# An antibody meets a bacterial receiver domain

A phenylalanine, following a proline and a glycine in a surface loop, marks our site on a response regulator receiver domain-containing protein from Burkholderiales. Every structure and binding outcome here is computed, not measured.

Target: MAGPVVAIVDDDASLREAIGSLLASFDIGSQKFCDAHALLASPMLADFSCFLSDVVMPGFNGFALAERLRALGHVQPMIFMTAHQGAHYAARAQALGACCLLTKPFTTDALMACMAQALEAGGSPQPTRP

Starting antibody Fv: VH: EVQLVQSGAEVKKPGESLKISCKGSGYTSTDYYMHWVRQAPGQRLEWMGSISEFDSETAYNQKFKDRFVFSLDTSVSTAYLQISSLKAEDTAVYYCARTFSVAETYWGQGTTVTVSS VL: DIQMTQSPSSVSASVGDRVTITCSASQGIDEHLNWYQQKPGKAPKLLIYHISSLQSGVPSRFSGSGSGTDFTLTISSLQPEDFATYYCQYMAARSMTFGGGTKLEIK

Structure prediction before any mutation:
Amino acid sequence: MAGPVVAIVDDDASLREAIGSLLASFDIGSQKFCDAHALLASPMLADFSCFLSDVVMPGFNGFALAERLRALGHVQPMIFMTAHQGAHYAARAQALGACCLLTKPFTTDALMACMAQALEAGGSPQPTRP
Amino acid sequence: EVQLVQSGAEVKKPGESLKISCKGSGYTSTDYYMHWVRQAPGQRLEWMGSISEFDSETAYNQKFKDRFVFSLDTSVSTAYLQISSLKAEDTAVYYCARTFSVAETYWGQGTTVTVSS
Amino acid sequence: DIQMTQSPSSVSASVGDRVTITCSASQGIDEHLNWYQQKPGKAPKLLIYHISSLQSGVPSRFSGSGSGTDFTLTISSLQPEDFATYYCQYMAARSMTFGGGTKLEIK
Repeated sequence: MAGPVVAIVDDDASLREAIGSLLASFDIGSQKFCDAHALLASPMLADFSCFLSDVVMPGFNGFALAERLRALGHVQPMIFMTAHQGAHYAARAQALGACCLLTKPFTTDALMACMAQALEAGGSPQPTRP
Repeated sequence: EVQLVQSGAEVKKPGESLKISCKGSGYTSTDYYMHWVRQAPGQRLEWMGSISEFDSETAYNQKFKDRFVFSLDTSVSTAYLQISSLKAEDTAVYYCARTFSVAETYWGQGTTVTVSS
Repeated sequence: DIQMTQSPSSVSASVGDRVTITCSASQGIDEHLNWYQQKPGKAPKLLIYHISSLQSGVPSRFSGSGSGTDFTLTISSLQPEDFATYYCQYMAARSMTFGGGTKLEIK
């Protein structure tokens, strides 16, 4: 059976590969993208189960990516990654409805807890009524 | 149509200050970066720094950490470059550039600054 | 700090010639290498992003290649409108680093 596929967006090639390998060890597929532009050009955009995105990237940042995805009708769960801590990052991630904001470096446990939450929440992508 | 329109040419004397404006239109304000790039006569393009539209956080090329200040007024979609204590070596064309994606960088028309005694 | 070294600094060429410009980074820059064209008195114009992807409206005679630290812009058959200065540019998350430029002149 086909499992979930996560879009990984980060300009650090080593981190993209490491995350992809980790997800594969939990039977989670992934596709890797070097920036937001590359993701938005993907023909599989609607098919991803979850977006895992760095905040600070060349071109537009991960928050702008999330806004663009929503404007295009893509409502899959978002997880953000950042090397920087600050209340304004957390507030922005929350305002965008992100499942988590992970601070780099993050542990395997932190990432997988967020991933489990995001993949379970993926059944409620829109502002829906229970 | 995205446009960045910069303020007009300036002729200044050493020791004076100036403030270049860069007004954007044709887009909605989002979480993007505004860059400033300098080009002295006959010289290469030289990145001066950037300012984040999200939180106004600046990143300066080390060469331009003194005397050069970036700012934003998001209510009028305008970025500013302020240069204090002008020197003859500040004679250049100054560009603003806004990145929407790695494939979409829009440039202002440039502001010519001449500093002479 | 990443340094971008471009060569040659100038090229004299005729219409129809194949022209190659090289760009070297002081360390690996992954995929974020762009090429710009600048004509006198004008702002730079993006030609190529992600090493080899043509910007919309750029003629197919322009191509980019390379990896790691070494990159190349090629114009396969030079046209009169191609006489300009060309820059490579590394785009980091919040910064840009330009090469020294290559002035392409007729003859």

HC and LC mark the binder's heavy and light chains, each numbered sequentially rather than by an antibody convention. Each mutant is built from, and compared with, the best design so far.

## The central loop and its flanks

Problem: HC Y32 touches target F60 and A64, HC S101 target H37 and F60, and LC E31 target C34, while LC R94 grazes target V56. After HC Y32P and S101A with LC E31N and R94G, does the antibody bind more or less avidly?

Solution: Far less avidly, the prediction says. No reliable pose emerges. Proline may distort the loop beside target F60, but no single edit can be blamed.

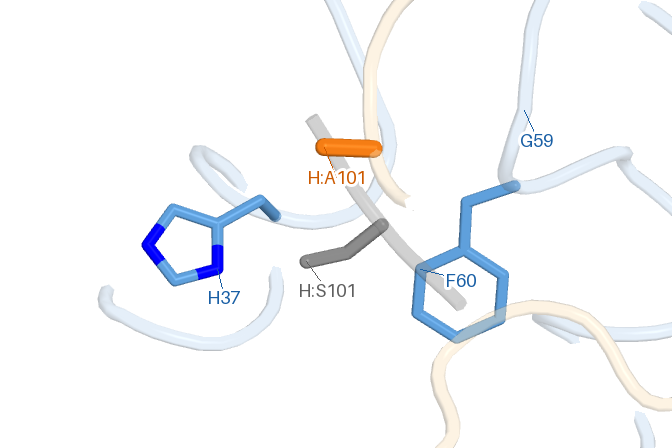
HC S101A near target H37, G59 and F60, with the old side chain gray, the new orange and the target blue. In every panel, a dashed line is a polar contact in that particular model; the description keeps to bonds found in a majority of the models.

Problem: LC H32 hydrogen-bonds to target D35 and rests against target D11 and P58. Does binding get worse or better with LC H32Y?

Solution: Worse, by prediction, and the binder's placement becomes uncertain. The longer tyrosine probably cannot reproduce histidine's bond in the same space.

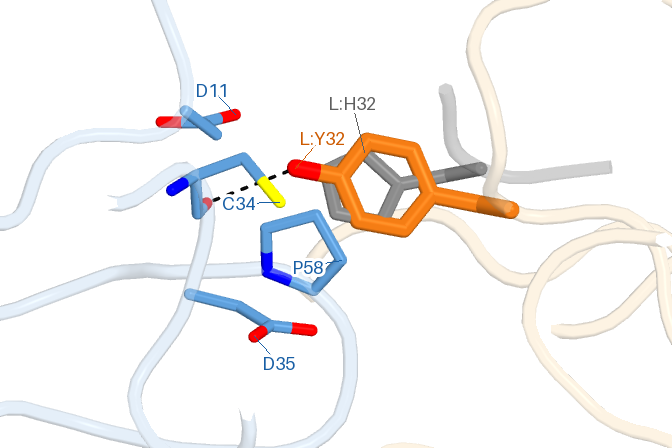
LC H32Y beside target D11, C34, D35 and P58.

Problem: HC F54 nestles among target F63, H88 and R92, and LC A93 meets target V56 and M57. What do HC F54K and LC A93G do to affinity?

Solution: They sharply reduce predicted affinity, leaving no dependable pose. Both plausibly give up nonpolar packing, one losing a ring and the other a methyl group.

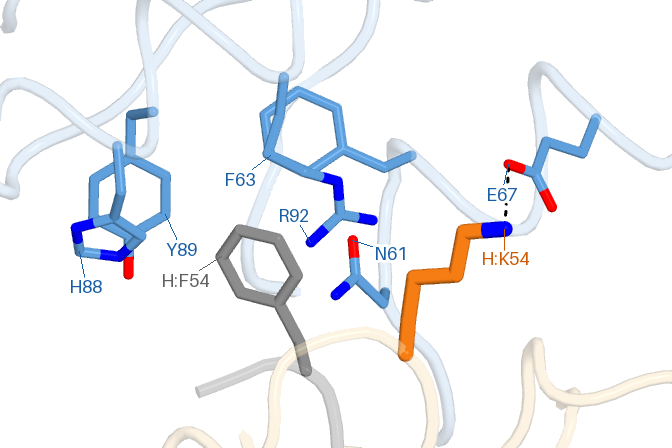
HC F54K among target F63, H88, Y89 and R92.

Problem: LC H32 and H50 both hydrogen-bond to target D35. What is your verdict on LC H32W with H50N: help, hindrance or neither?

Solution: A large predicted hindrance. With no settled pose to inspect, we can only infer that the aspartate prefers its paired histidines.

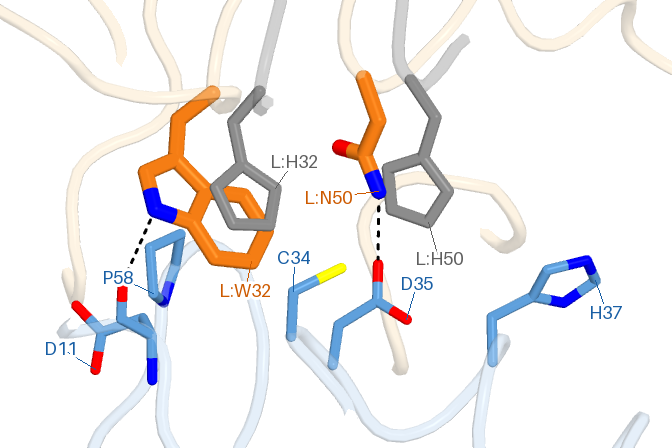
LC H32W and H50N around target C34, D35 and P58.

Problem: HC D31 forms a salt bridge with target R92 and a backbone hydrogen bond to target N61, and HC Y32 lies against target F60. After HC D31G and Y32R, is binding tighter or looser?

Solution: Much looser, as modelled, with no convincing pose. Removing an acid and an aromatic ring likely sacrifices both charge pairing and packing.

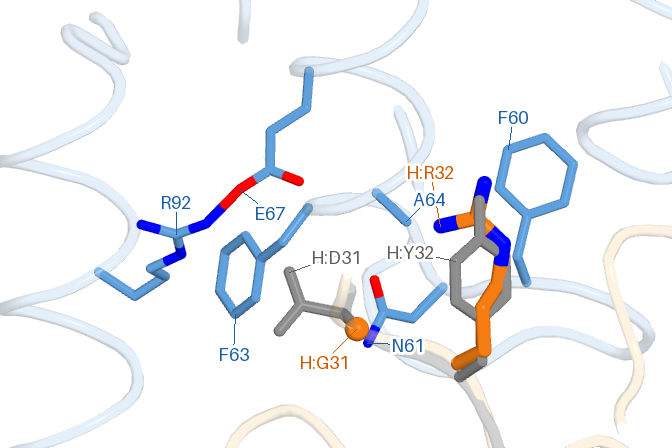
HC D31G and Y32R facing target F60, N61, A64 and R92.

Problem: HC F54 and D55 share target H88, HC F100 brushes target F60, and LC M91 touches target P58. Does binding get worse or better with HC F54W, D55S and F100Y plus LC M91Y?

Solution: Far worse, by computation, and the pose is unresolved. Enlarging three side chains together may crowd the interface, though their effects cannot be separated.

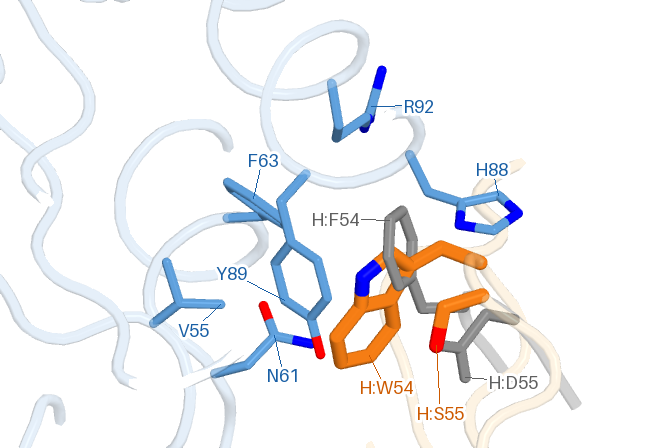
HC F54W and D55S near target F63, H88, Y89 and R92.

## The rim and the helical patch

Problem: HC T30 has no lasting target contact, and framework residue LC Y49 just reaches target H37. What do HC T30H and LC Y49S do to affinity?

Solution: They lower predicted affinity. Neither new residue holds the target. Contacts shift elsewhere: HC E57 gains a hydrogen bond to target H84, but HC V102 leaves target H37 and LC H50 leaves target C34. Perhaps the tyrosine supports that flank.

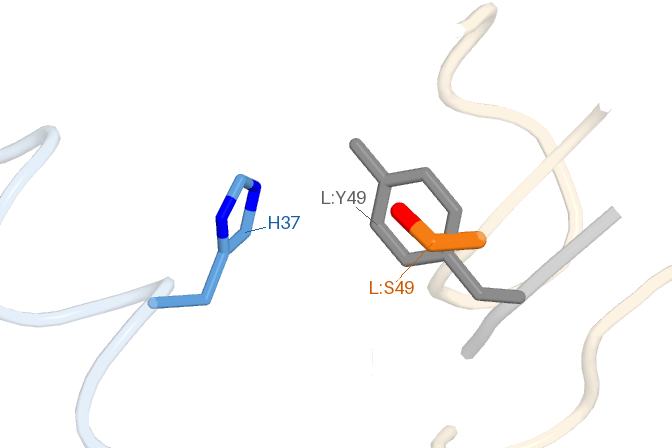
LC Y49S beside target H37.

Problem: HC S52 has no steady target partner, and HC F100 only skims target F60. Are HC S52D and F100Q a help, a hindrance or neither?

Solution: A predicted help, and both are kept. HC Q100 makes a backbone hydrogen bond to target R68, HC Y32 also bonds to that arginine, and HC Y33 meets target G59, although HC D55 loses its bond to target H88. Polar glutamine may suit the arginine's surroundings, while HC D52, still without steady contact, could act indirectly.

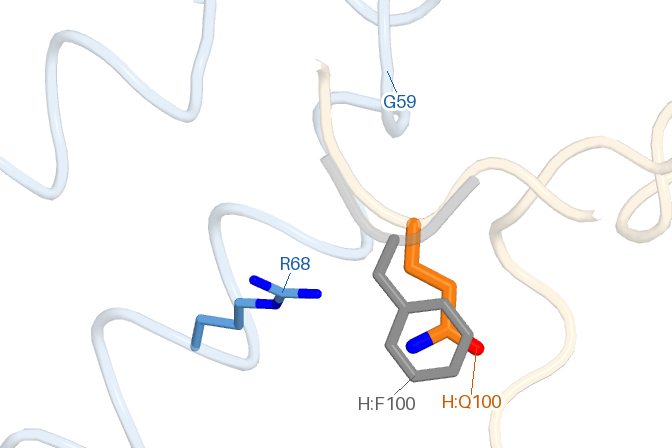
HC F100Q near target G59 and R68.

Problem: HC F54 now touches target F63, H88, Y89 and R92, whereas HC S56, HC T105 and LC S53 lack stable contacts. After HC F54W, S56G and T105V with LC S53K, does the antibody bind more or less avidly?

Solution: More avidly, the model suggests, so all four carry forward. Tryptophan keeps the same partners. HC D55 switches its hydrogen bond from target Y89 to H88, and HC E57 bonds to target Y89 as LC R94 lets go. These contacts do not reveal which edit helps.

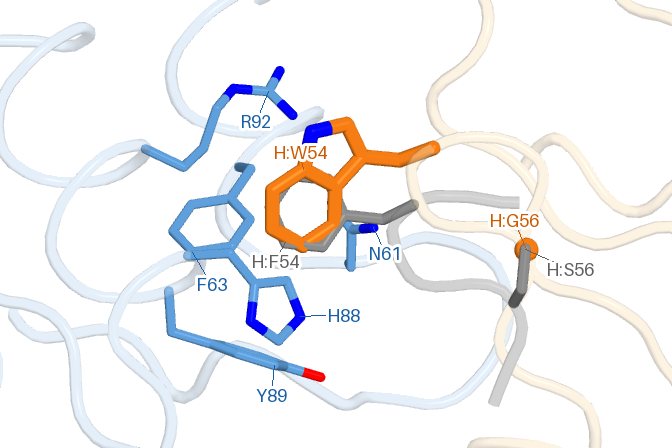
HC F54W and S56G near target F63, H88, Y89 and R92.

## The CDR3 loops and their neighbours

Problem: HC E104 and LC D30 form salt bridges with target R68 and R16, respectively. LC A93 touches target V56 and M57, and HC S29 has no steady contact. Does binding get worse or better with HC S29T and E104P plus LC D30I and A93F?

Solution: Far worse, in the prediction, with no trustworthy pose. Neither salt bridge can survive these edits, and phenylalanine may overfill alanine's space.

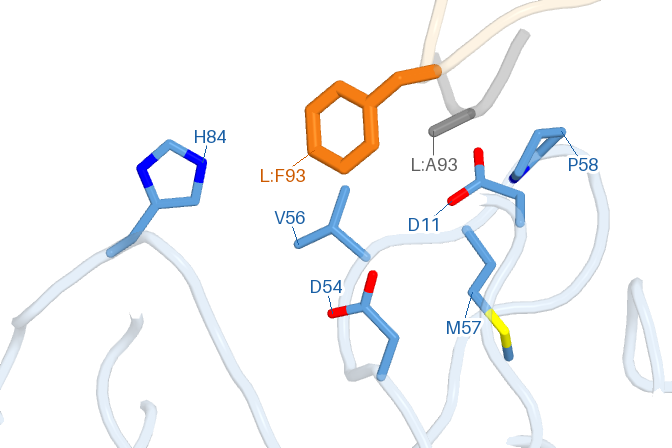
LC A93F near target V56, M57, P58 and H84.

Problem: HC S101 rests on target F60, and HC V102 sits by target H37 and P58. What do HC S101P and V102Y do to affinity?

Solution: They cut computed affinity steeply, and no clear pose remains. A constrained backbone beside a bulky ring probably spoils the loop tip's fit.

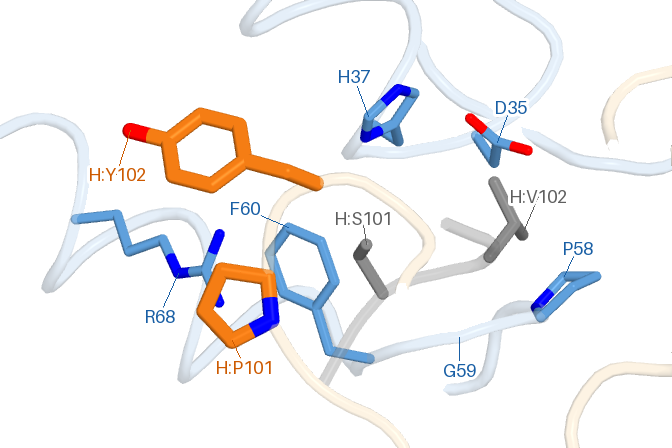
HC S101P and V102Y, overlaid on the earlier design's pose, near target D35, H37, P58 and F60.

Problem: LC A92 grazes target P58, and LC R94 leans on target V56. Your verdict on LC A92S with R94L?

Solution: A help, as computed, and both stay. Serine still only grazes target P58, and leucine makes no steady contact. Elsewhere, HC Y33 gains a hydrogen bond to the target M57 backbone, HC D55 to target Y89 and HC E57 to target H84, while other bonds lapse. The benefit seems indirect, perhaps a reseating of the binder.

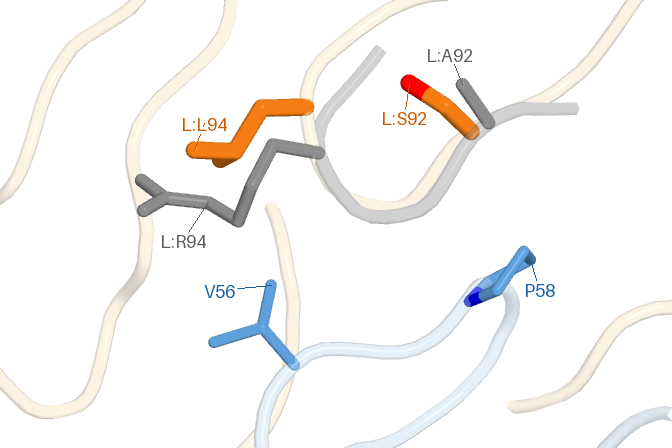
LC A92S and R94L beside target V56 and P58.

## Charged edges and aromatic contacts

Problem: HC E57 hydrogen-bonds to target H84, while LC E31 pairs with target R16 and touches target C34. After HC E57Y and LC E31K, is binding more or less avid?

Solution: Far less avid, by prediction. Tyrosine scarcely reaches target H84, and lysine keeps target C34 but loses the salt bridge. A positive charge near arginine likely adds to the cost.

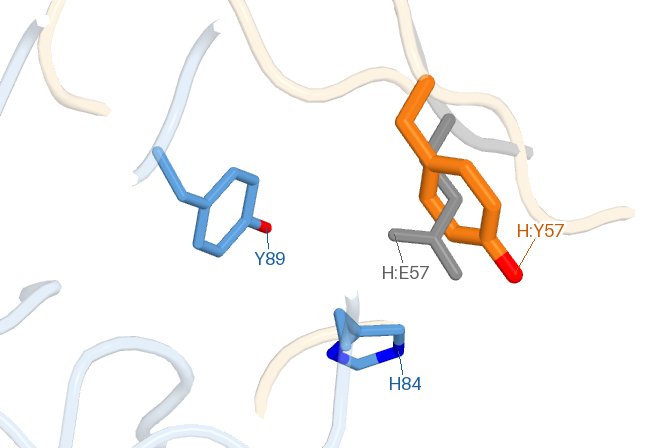
HC E57Y near target H84 and Y89.

Problem: HC D31 engages target N61 and R92, HC Y32 target F60 and R68, HC S101 target F60, and LC A93 target V56 and M57. Is binding worse or better with HC D31L, Y32L and S101K plus LC A93Y?

Solution: Much worse, as modelled, without a credible pose. Leucine side chains cannot make polar bonds, and lysine and tyrosine may be too large here.

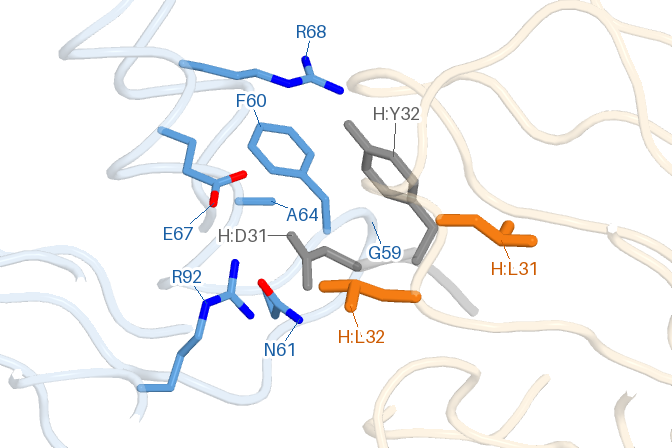
HC D31L and Y32L, overlaid on the earlier design's pose, near target F60, N61, R68 and R92.

Problem: HC W54 covers the patch around target F63, HC Q100 bonds to target R68, LC Y49 brushes target H37, and LC M91 meets target P58. What do HC W54D and Q100I with LC Y49N and M91S do to affinity?

Solution: Expected affinity plunges, and the binder finds no definite position. Trading three large side chains for small polar ones probably strips away packing.

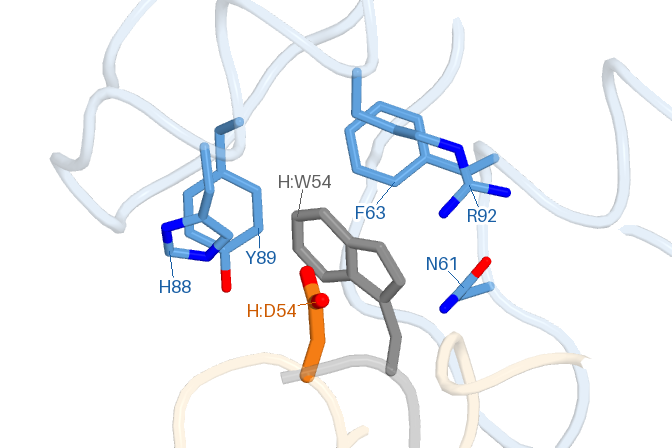
HC W54D among target F63, H88, Y89 and R92.

Problem: HC W54 contacts target F63, H88, Y89 and R92. Is HC W54F alone a help, a hindrance or neither?

Solution: A predicted help, and it is kept. The ring's partners are unchanged and HC D31 loses a backbone bond to target N61 in this comparison, so contacts do not explain the gain. Phenylalanine may fit more comfortably, suggesting that tryptophan's companion edits account for the earlier improvement.

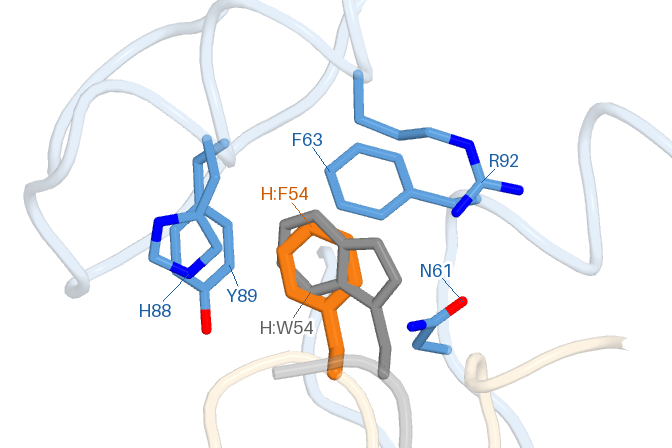
HC W54F among target F63, H88, Y89 and R92.

Problem: HC D55 bonds to target Y89 and LC H32 to target D35. LC Y49 touches target H37, and LC A93 target V56 and M57. After HC D55V with LC H32R, Y49R and A93Y, does the antibody bind more or less avidly?

Solution: Far less avidly, the model says. LC R32 and R49 form salt bridges with target D11 and D35, respectively, but both old hydrogen bonds vanish, and LC Y93 trades target M57 for H84. New charge pairs apparently cannot repay the disturbed fit.

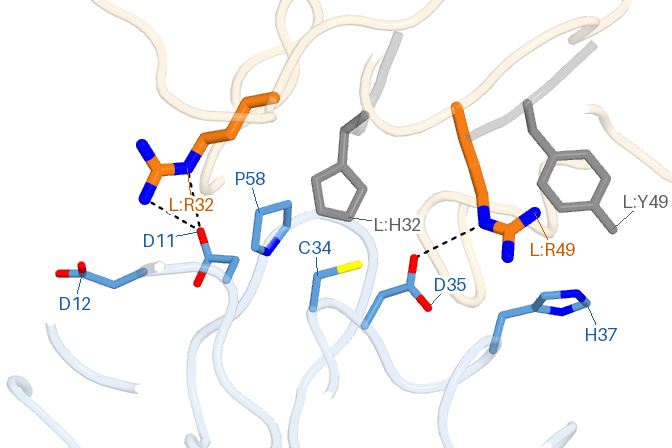
LC H32R and Y49R near target D11, D35 and H37.

## What the target wants

The best design overall is the HC W54F mutant, predicted to bind far better than the start. It carries HC S52D, S56G, F100Q and T105V with LC S53K, A92S and R94L.

Final design: VH: EVQLVQSGAEVKKPGESLKISCKGSGYTSTDYYMHWVRQAPGQRLEWMGSIDEFDGETAYNQKFKDRFVFSLDTSVSTAYLQISSLKAEDTAVYYCARTQSVAEVYWGQGTTVTVSS VL: DIQMTQSPSSVSASVGDRVTITCSASQGIDEHLNWYQQKPGKAPKLLIYHISKLQSGVPSRFSGSGSGTDFTLTISSLQPEDFATYYCQYMSALSMTFGGGTKLEIK

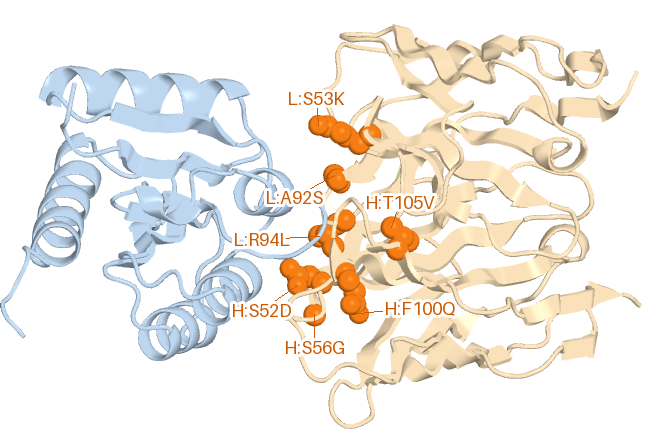
The final complex, with the target pale blue, the binder pale orange and side chains that differ from the start as orange spheres.

Single edits give the firmest lessons. The predictions favor phenylalanine over tryptophan at HC 54, against target F63, H88, Y89 and R92, and histidine over tyrosine at LC 32, which joins LC H50 in holding target D35.

Less certainly, they favor aromatic HC Y32 and Y33 around target F60, LC Y49 beside target H37, and compact HC S101, HC V102 and LC A93 along the central loop. At the edges they favor polar HC Q100 and acids: HC D31 for target R92, HC D55 for target Y89, HC E57 for target H84, and LC E31 near target R16.

They discourage combinations that put prolines in the heavy-chain loops, enlarge the compact positions or remove those acids. Predicted gains come mostly from editing the fringe while preserving the central contacts.